Mutating a nanobody against a Teredinibacter carrier domain

The target is a carrier domain-containing protein from Teredinibacter.

Target sequence: MSEVSVEQRLKELLLKLLEGSVNSDQLAYDTPLINGGLSIDSMVQLRLLNSMEEEFDIEVDDDDVEESVFQNLTTLANYVRSKL

Starting nanobody: QVQLVESGGGSVQAGGSLRLSCAASGRTGSLKYMAWFRQAPGKERENVAVIRLSGGRAYYAESVKGRFTISRDNAKNTVYLQMNSLKPEDTAVYYCAAVERLPPFGTGESSFDYWGQGTQVTVSS

The two are predicted to dock like this:
């Protein structure tokens, strides 16, 4: 009942990776992460994928990792849920 | 038990191209990521590109994005760095690195377990 959502757990990981360059108020679940919006770079994307794998105990398949998966926290959360 | 050997370094004029190779030997089947780092005189060693060996997805530092391409040939246990549009700022010793698993939040030097001895790239203006 009181479990933290996948979206919120992903938000906390991304805020940690960005180390103060983005405030929590600037990062909504539908905030674009690539191609505009926050425009997180390739190395941040890699760090996020590895943190997701450990946080959720999943294995990310490279064939699954497309631009649409990284669109926002909601699309990323949907991907995580599909691997649980 | 993994050994990495770089080759392909050299001197080139600005605007030119070079291709680096890194051959892996030993217990390579457990490796999940390989990377290129570089270290210019007086600077810290920096990650330039990372490739996930399964599937070949590549990740780049912003300073080289669009100019450098990392790729792999799993049959030869070799990764490559194609460096185009070279600038004098790219002058450095380039190191190949490998790891079985990247720690969360880490892509720096301490995140990689295996290292080559480096190959010099010099870009003259």
């Amino acid at each position: 009942m009181s479990e933290v959502s996948v979206e919120q757990r992903l938000k906390e990981l991304l805020l940690k990776l960005l180390e103060g360059s983005v405030n929590s108020d600037q990062l909504a679940y539908d905030t674009p992460l690539i191609n505009g919006g926050l425009s997180i770079d390739s190395m941040v994307q890699l760090r996020l994928l590895n943190s997701m794998e450990e946080e959720f105990d999943i294995e990310v398949d490279d064939d699954d990792v497309e631009e649409s998966v990284f669109q926002n926290l909601t699309t990323l959360a949907n991907y995580v849920r599909s691997k649980l | 038990q993994v050994q990495l050997v770089e080759s392909g370094g050299g001197s080139v004029q600005a605007g030119g191209s070079l291709r680096l190779s890194c051959a892996a030997s030993g217990r390579t089947g457990s490796l999940k990521y390989m990377a290129w780092f570089r270290q210019a005189p007086g600077k810290e060693r920096e990650n330039v590109a990372v490739i996930r060996l399964s599937g070949g997805r590549a990740y780049y530092a912003e300073s080289v994005k669009g100019r450098f391409t990392i790729s792999r040939d799993n049959a030869k246990n070799t990764v490559y760095l194609q460096m185009n549009s070279l600038k004098p700022e790219d002058t450095a010793v380039y190191y190949c690195a490998a790891v079985e698993r990247l720690p969360p939040f880490g892509t720096g030097e301490s995140s990689f377990d295996y290292w080559g001895q480096g190959t010099q790239v010099t870009v003259s203006s």

Residues are numbered sequentially along each chain. All structures and binding effects here are computed, not measured.

The nanobody sits across a mostly helical surface. Its Tyr33, Val50, Tyr59 and Leu102 gather around target Leu46, while its Phe105 lies against target Leu13, Lys16 and Leu17. Its Arg52 forms salt bridges with target Glu53, Glu59 and Asp62. Each mutant is built from the best design so far, the incumbent, and compared with it.

1. L102E, in CDR3, is predicted to be far worse than the starting design. Leu102 rests against target Leu46 and Asn50, whereas the mutant has no reliable docking position. Burying a carboxylate beside a leucine is probably costly.

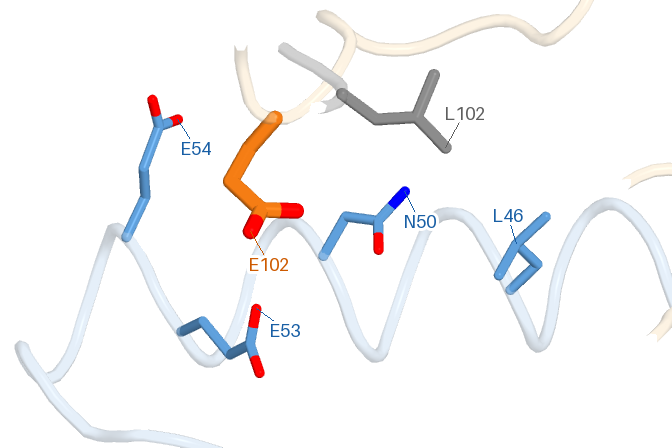
L102E near target Leu46, Asn50, Glu53 and Glu54, with the old side chain gray, the new one orange and the target's residues blue. Each close-up shows one of several predicted models, with close polar atoms joined by dashes; the description keeps to bonds found in a majority of the models.

2. One would expect the mutant with S54K, R57L, Y59F and P104M to bind far more tightly, and it becomes the incumbent. In CDR2, Ser54 only grazes target Asp62, while Lys54 forms a salt bridge with target Glu59. Leu57 gives up arginine's hydrogen bond to the target's Val65 backbone, but touches Val65 and Asp62 and hydrogen-bonds to Asp62 through its own backbone. Phe59 keeps target Ser42 and Leu46, trading Leu49 for Gln45. In CDR3, Met104 extends proline's contact with target Glu54 to Ser51 and Glu55. Charge pairing and broader packing may both help, but no mutation can be credited alone.

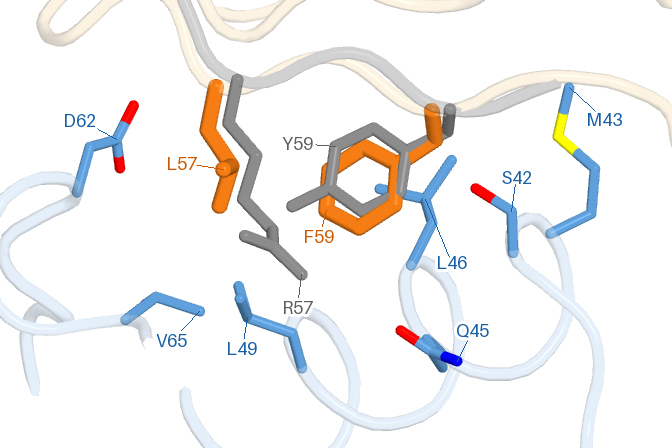
Y59F and R57L near target Ser42, Gln45, Leu46, Asp62 and Val65.

3. Modeling suggests that L57G greatly loosens binding. Leu57 leans on target Asp62 and Val65; with glycine, no dependable complex emerges. Losing the side chain likely removes packing and makes CDR2 floppier.

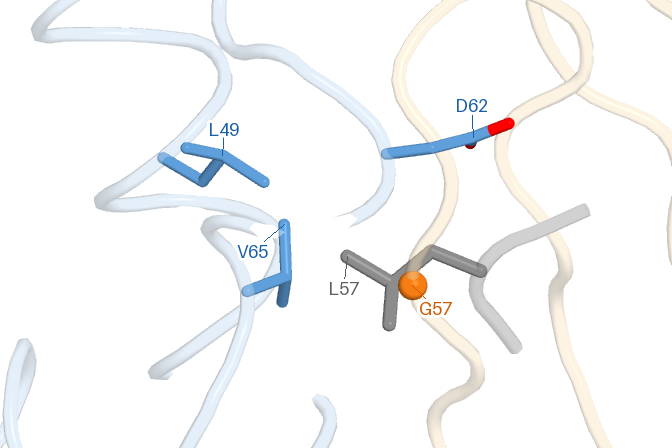
L57G near target Leu49, Asp62 and Val65.

4. The binder with Y33L, L102F, P103I and F105M is a much weaker predicted hit, with no trustworthy placement. In the incumbent, Tyr33 in CDR1 and Leu102 and Pro103 in CDR3 all hydrogen-bond to target Asn50, and Phe105 covers target Leu13 and Leu17. The replacements are all hydrophobic, so greasiness alone seems insufficient.

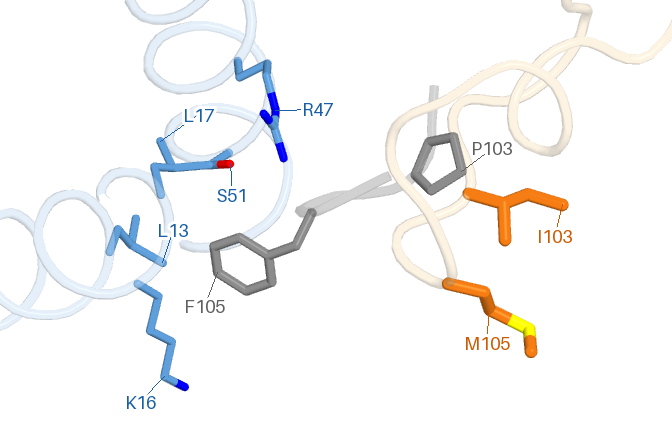
F105M and P103I, laid onto the earlier design's pose, near target Leu13, Lys16, Leu17, Arg47 and Ser51.

5. Predicted affinity following Y33S, V50I, R101K and G106K is far lower. Ile50 still touches target Met43 and Leu46, Lys101 still pairs with target Glu54, and the Lys106 backbone still bonds to target Arg47. Ser33, however, scarcely reaches target Leu46 and loses tyrosine's hydrogen bond to Asn50. The binder's Lys32 also parts from target Glu53, and its Leu102 from Asn50. The missing ring is a plausible cause, though it is not isolated.

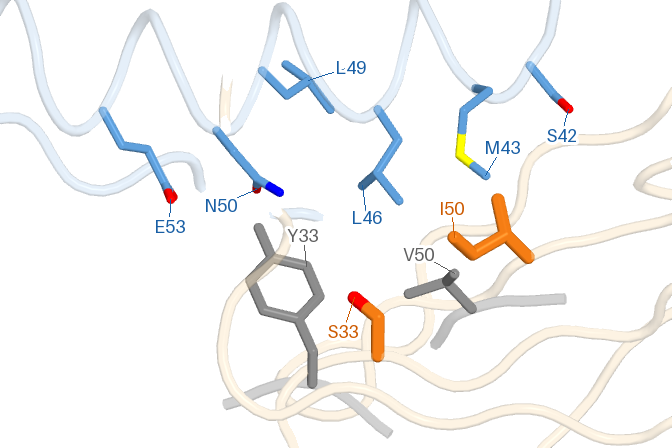
V50I and Y33S near target Met43, Leu46 and Asn50.

6. R101D is computed to be far worse than the incumbent. Arg101 in CDR3 forms a salt bridge with target Glu54; aspartate finds no lasting partner and may be repelled by this acidic surface. The nanobody shifts, gaining some contacts but losing the bridge from its Lys32 to target Glu53 and the bond from its Tyr60 backbone to target Ser42.

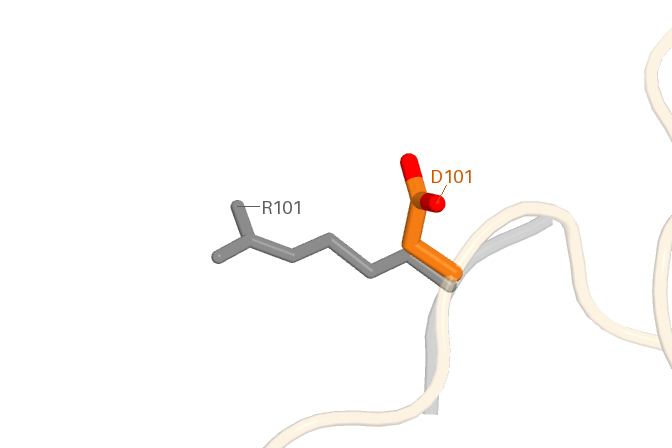
R101D, with the old binder laid onto the new pose and no target residue close enough to draw.

7. The T107I mutant would be expected to bind more tightly, and it becomes the incumbent. Thr107 in CDR3 touches the target in the starting design but has no steady contact after mutant 2. Isoleucine settles against target Met43, Leu46 and Arg47. Replacing the hydroxyl with a larger hydrocarbon group probably suits this patch, since even arginine has a greasy stem.

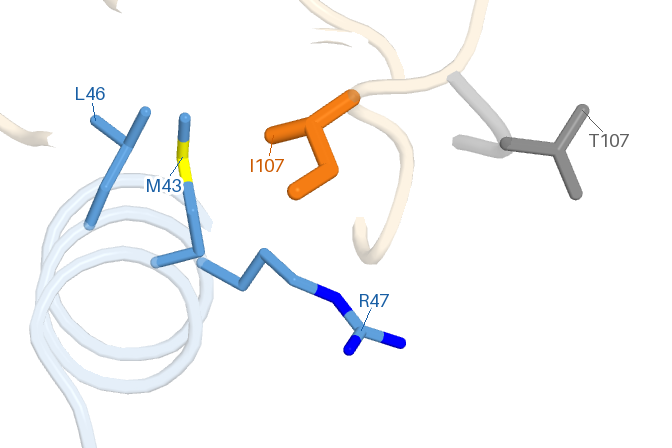
T107I near target Met43, Leu46 and Arg47, with the old binder laid onto the new pose.

8. The modeled complex suggests that R101Y loosens binding greatly. Arginine both touches target Glu54 and pairs with its charge, while tyrosine makes no stable contact. The binder's Lys32 again loses target Glu53. Since neutral and acidic replacements both fare poorly, the positive charge itself seems valuable.

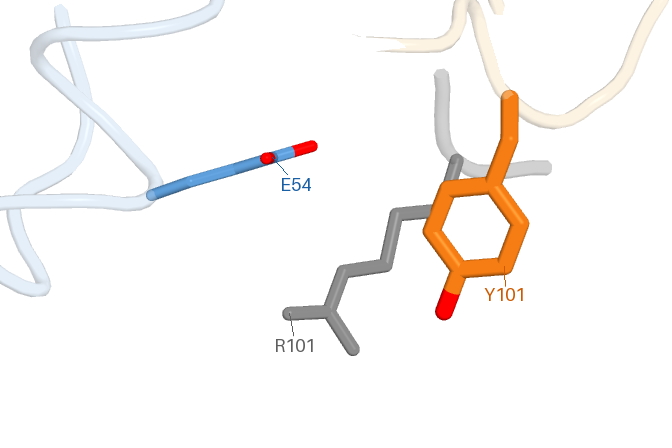
R101Y near target Glu54.

9. The binder with L57I is a far weaker hit in the prediction. Isoleucine keeps target Val65 and reaches Leu46, Leu49 and Phe70, but loses leucine's contact and backbone hydrogen bond with Asp62. The binder's Phe105 also leaves target Ser51. Branching next to the backbone may disturb CDR2, and extra hydrophobic contacts apparently do not compensate.

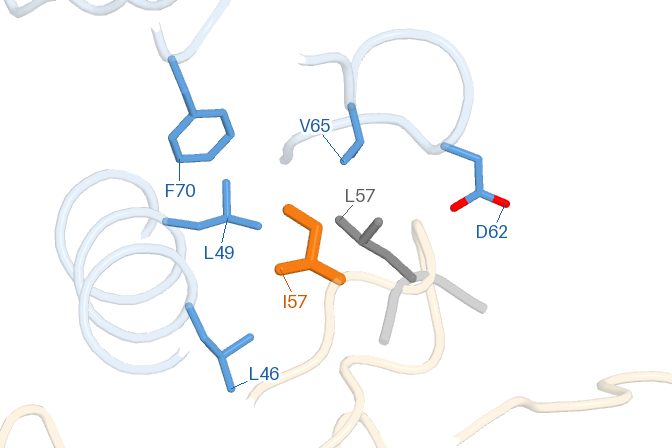
L57I near target Leu46, Leu49, Asp62, Val65 and Phe70.

10. Computed affinity after R52K, L57I, R101S and I107L falls sharply, and the docking is uncertain. Arg52 bridges target Glu53 and Asp62 and bonds to the Val60 backbone, a network lysine may struggle to span. Ser101 cannot form the bridge to target Glu54, and Leu107 reshapes the side chain facing target Met43. L57I is already unfavorable alone, so the other mutations cannot be judged separately.

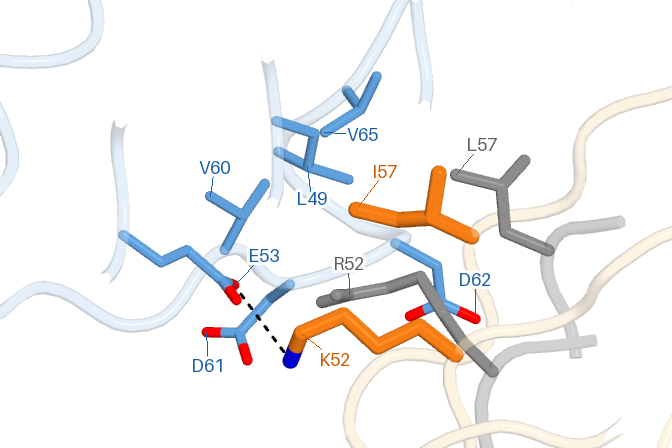
R52K and L57I near target Glu53, Val60, Asp62 and Val65.

11. Together, Y33H, G56Y, L57N and I107T are predicted to be far worse, leaving no convincing complex. Side chains that meet target Leu46 or Val65 become more polar, and the gain from Ile107 is reversed. Gly56, whose backbone bonds to target Asp62, also acquires a bulky ring. Any of these could contribute.

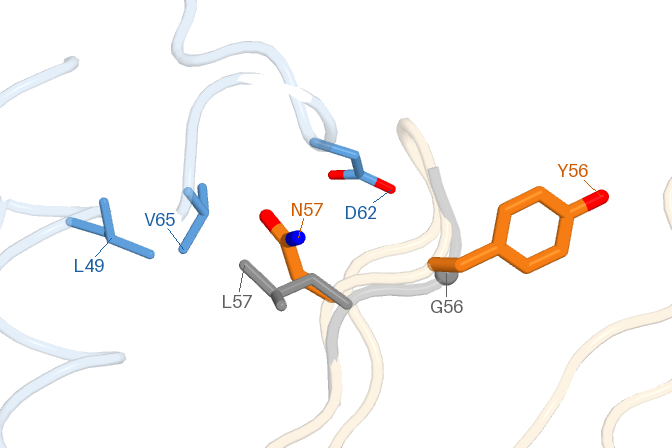
L57N and G56Y near target Leu49, Asp62 and Val65.

12. One would expect P103K to bind about as tightly as the incumbent, and it is not carried forward. Proline and lysine both hydrogen-bond to target Asn50 through the backbone. The new charge finds no partner, which probably explains the lack of gain.

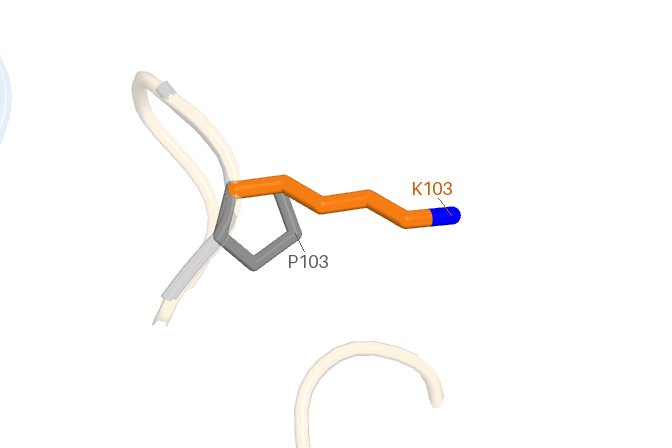
P103K, with no target residue close enough to draw.

13. The model suggests that P103T weakens binding substantially. Threonine loses the backbone bond and merely brushes target Asn50 and Glu54. Although the binder's Met104 gains contacts, its Leu102 backbone releases target Asn50, its Tyr33 leaves Leu46, and its Lys32 leaves Glu53. Because lysine is tolerated, the likely problem is threonine's branching near the backbone rather than the loss of proline.

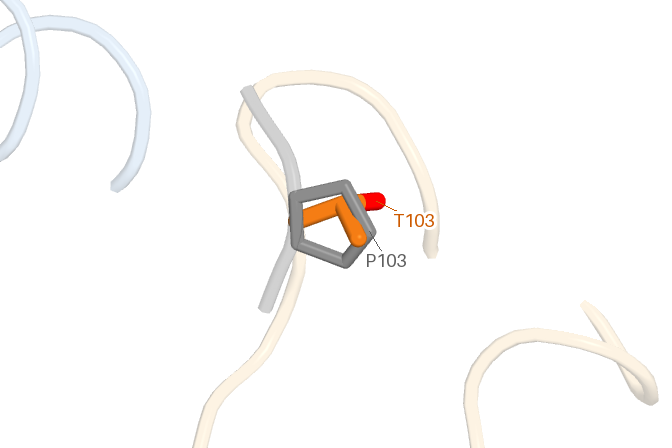
P103T, with no target residue close enough to draw.

14. The binder with K32R, R52V, G56Q and R101V is a much weaker computed hit and cannot be placed reliably. Arg32 keeps the charge that pairs with target Glu53, but Gln56 replaces a glycine bonded to target Asp62. The valines remove charges facing target Glu53, Asp62 and Glu54, plausibly the larger loss.

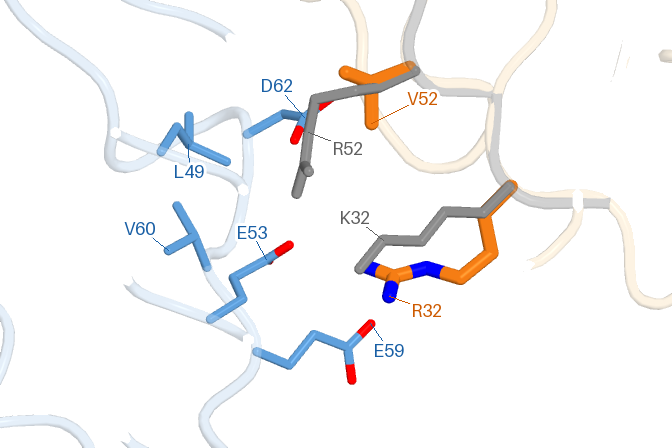
R52V and K32R, laid onto the earlier design's pose, near target Glu53, Glu59, Val60 and Asp62.

15. Predicted affinity following K32Y, Y33A, G55R and F105Y is far lower, with no credible binding arrangement. The mutations remove the charge facing target Glu53 and the ring against Leu46, replace a glycine bonded to Asp62, and add a hydroxyl to the ring beside Leu13 and Leu17. Their individual effects cannot be separated.

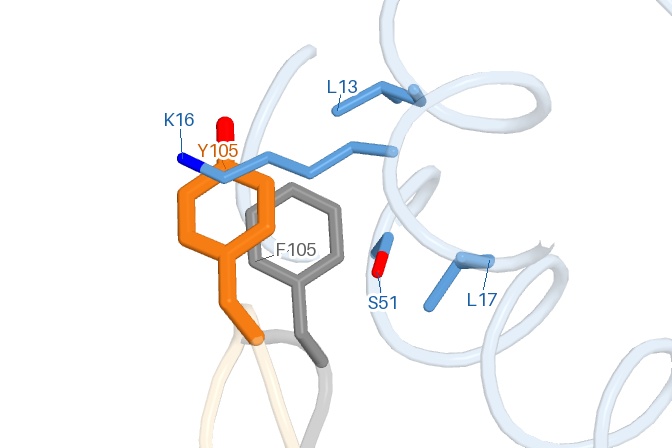
F105Y near target Leu13, Lys16, Leu17 and Ser51.

16. F59V is predicted to be far worse than the incumbent. Phe59 spreads across target Ser42, Gln45 and Leu46, whereas the valine mutant has no well-defined docking position. Valine is probably too short to cover a surface that both tyrosine and phenylalanine reach.

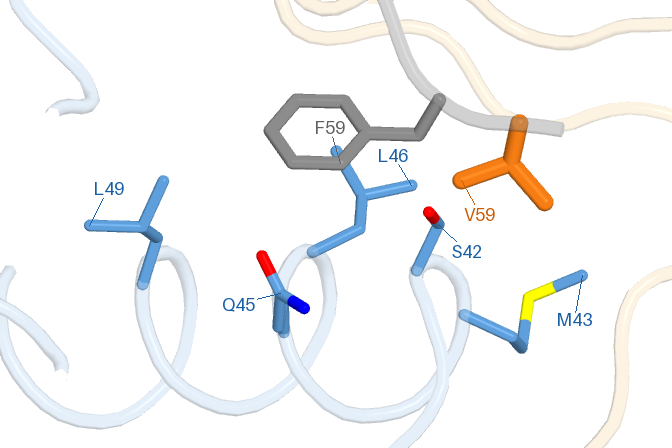
F59V near target Ser42, Met43, Gln45, Leu46 and Leu49.

The best design overall is mutant 7, carrying S54K, R57L, Y59F, P104M and T107I. It is predicted to bind far better than the start, with a confidently modeled interface.

Final sequence: QVQLVESGGGSVQAGGSLRLSCAASGRTGSLKYMAWFRQAPGKERENVAVIRLKGGLAFYAESVKGRFTISRDNAKNTVYLQMNSLKPEDTAVYYCAAVERLPMFGIGESSFDYWGQGTQVTVSS

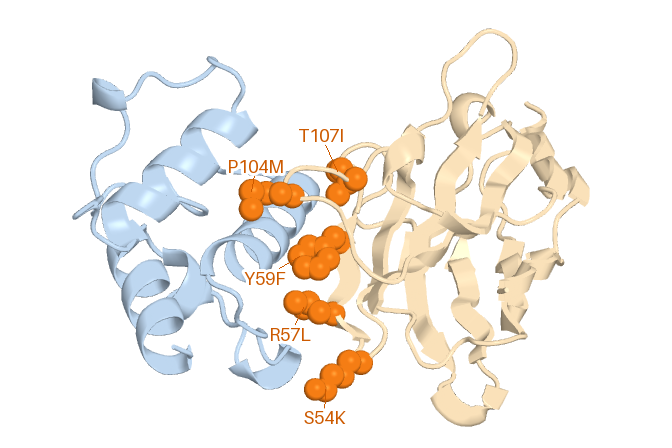
The final complex, with the target pale blue, the binder pale orange and side chains that differ from the start as orange spheres.

The predictions favor a fitted hydrophobic center with positive charge alongside. Around target Met43 and Leu46, they favor binder Ile107 and an aromatic ring at 59, supported by Tyr33 and Val50. Binder Leu57 suits target Asp62 and Val65, and Leu102 suits target Asn50. Binder Phe105 covers target Leu13 and Leu17, and Met104 lies along Ser51, Glu54 and Glu55, though neither is tested alone.

The target's Glu53, Glu54, Glu59 and Asp62 are met by binder Lys32, Arg52, Lys54 and Arg101, with the clearest evidence for Arg101. The models also favor preserving the backbone hydrogen bonds from binder positions 55–57 to target Asp62 and from 102–103 to target Asn50. They argue against acids at binder positions 101 and 102, losing the positive charge at 101, small side chains at 57 and 59, and branching next to the backbone at 57 and 103.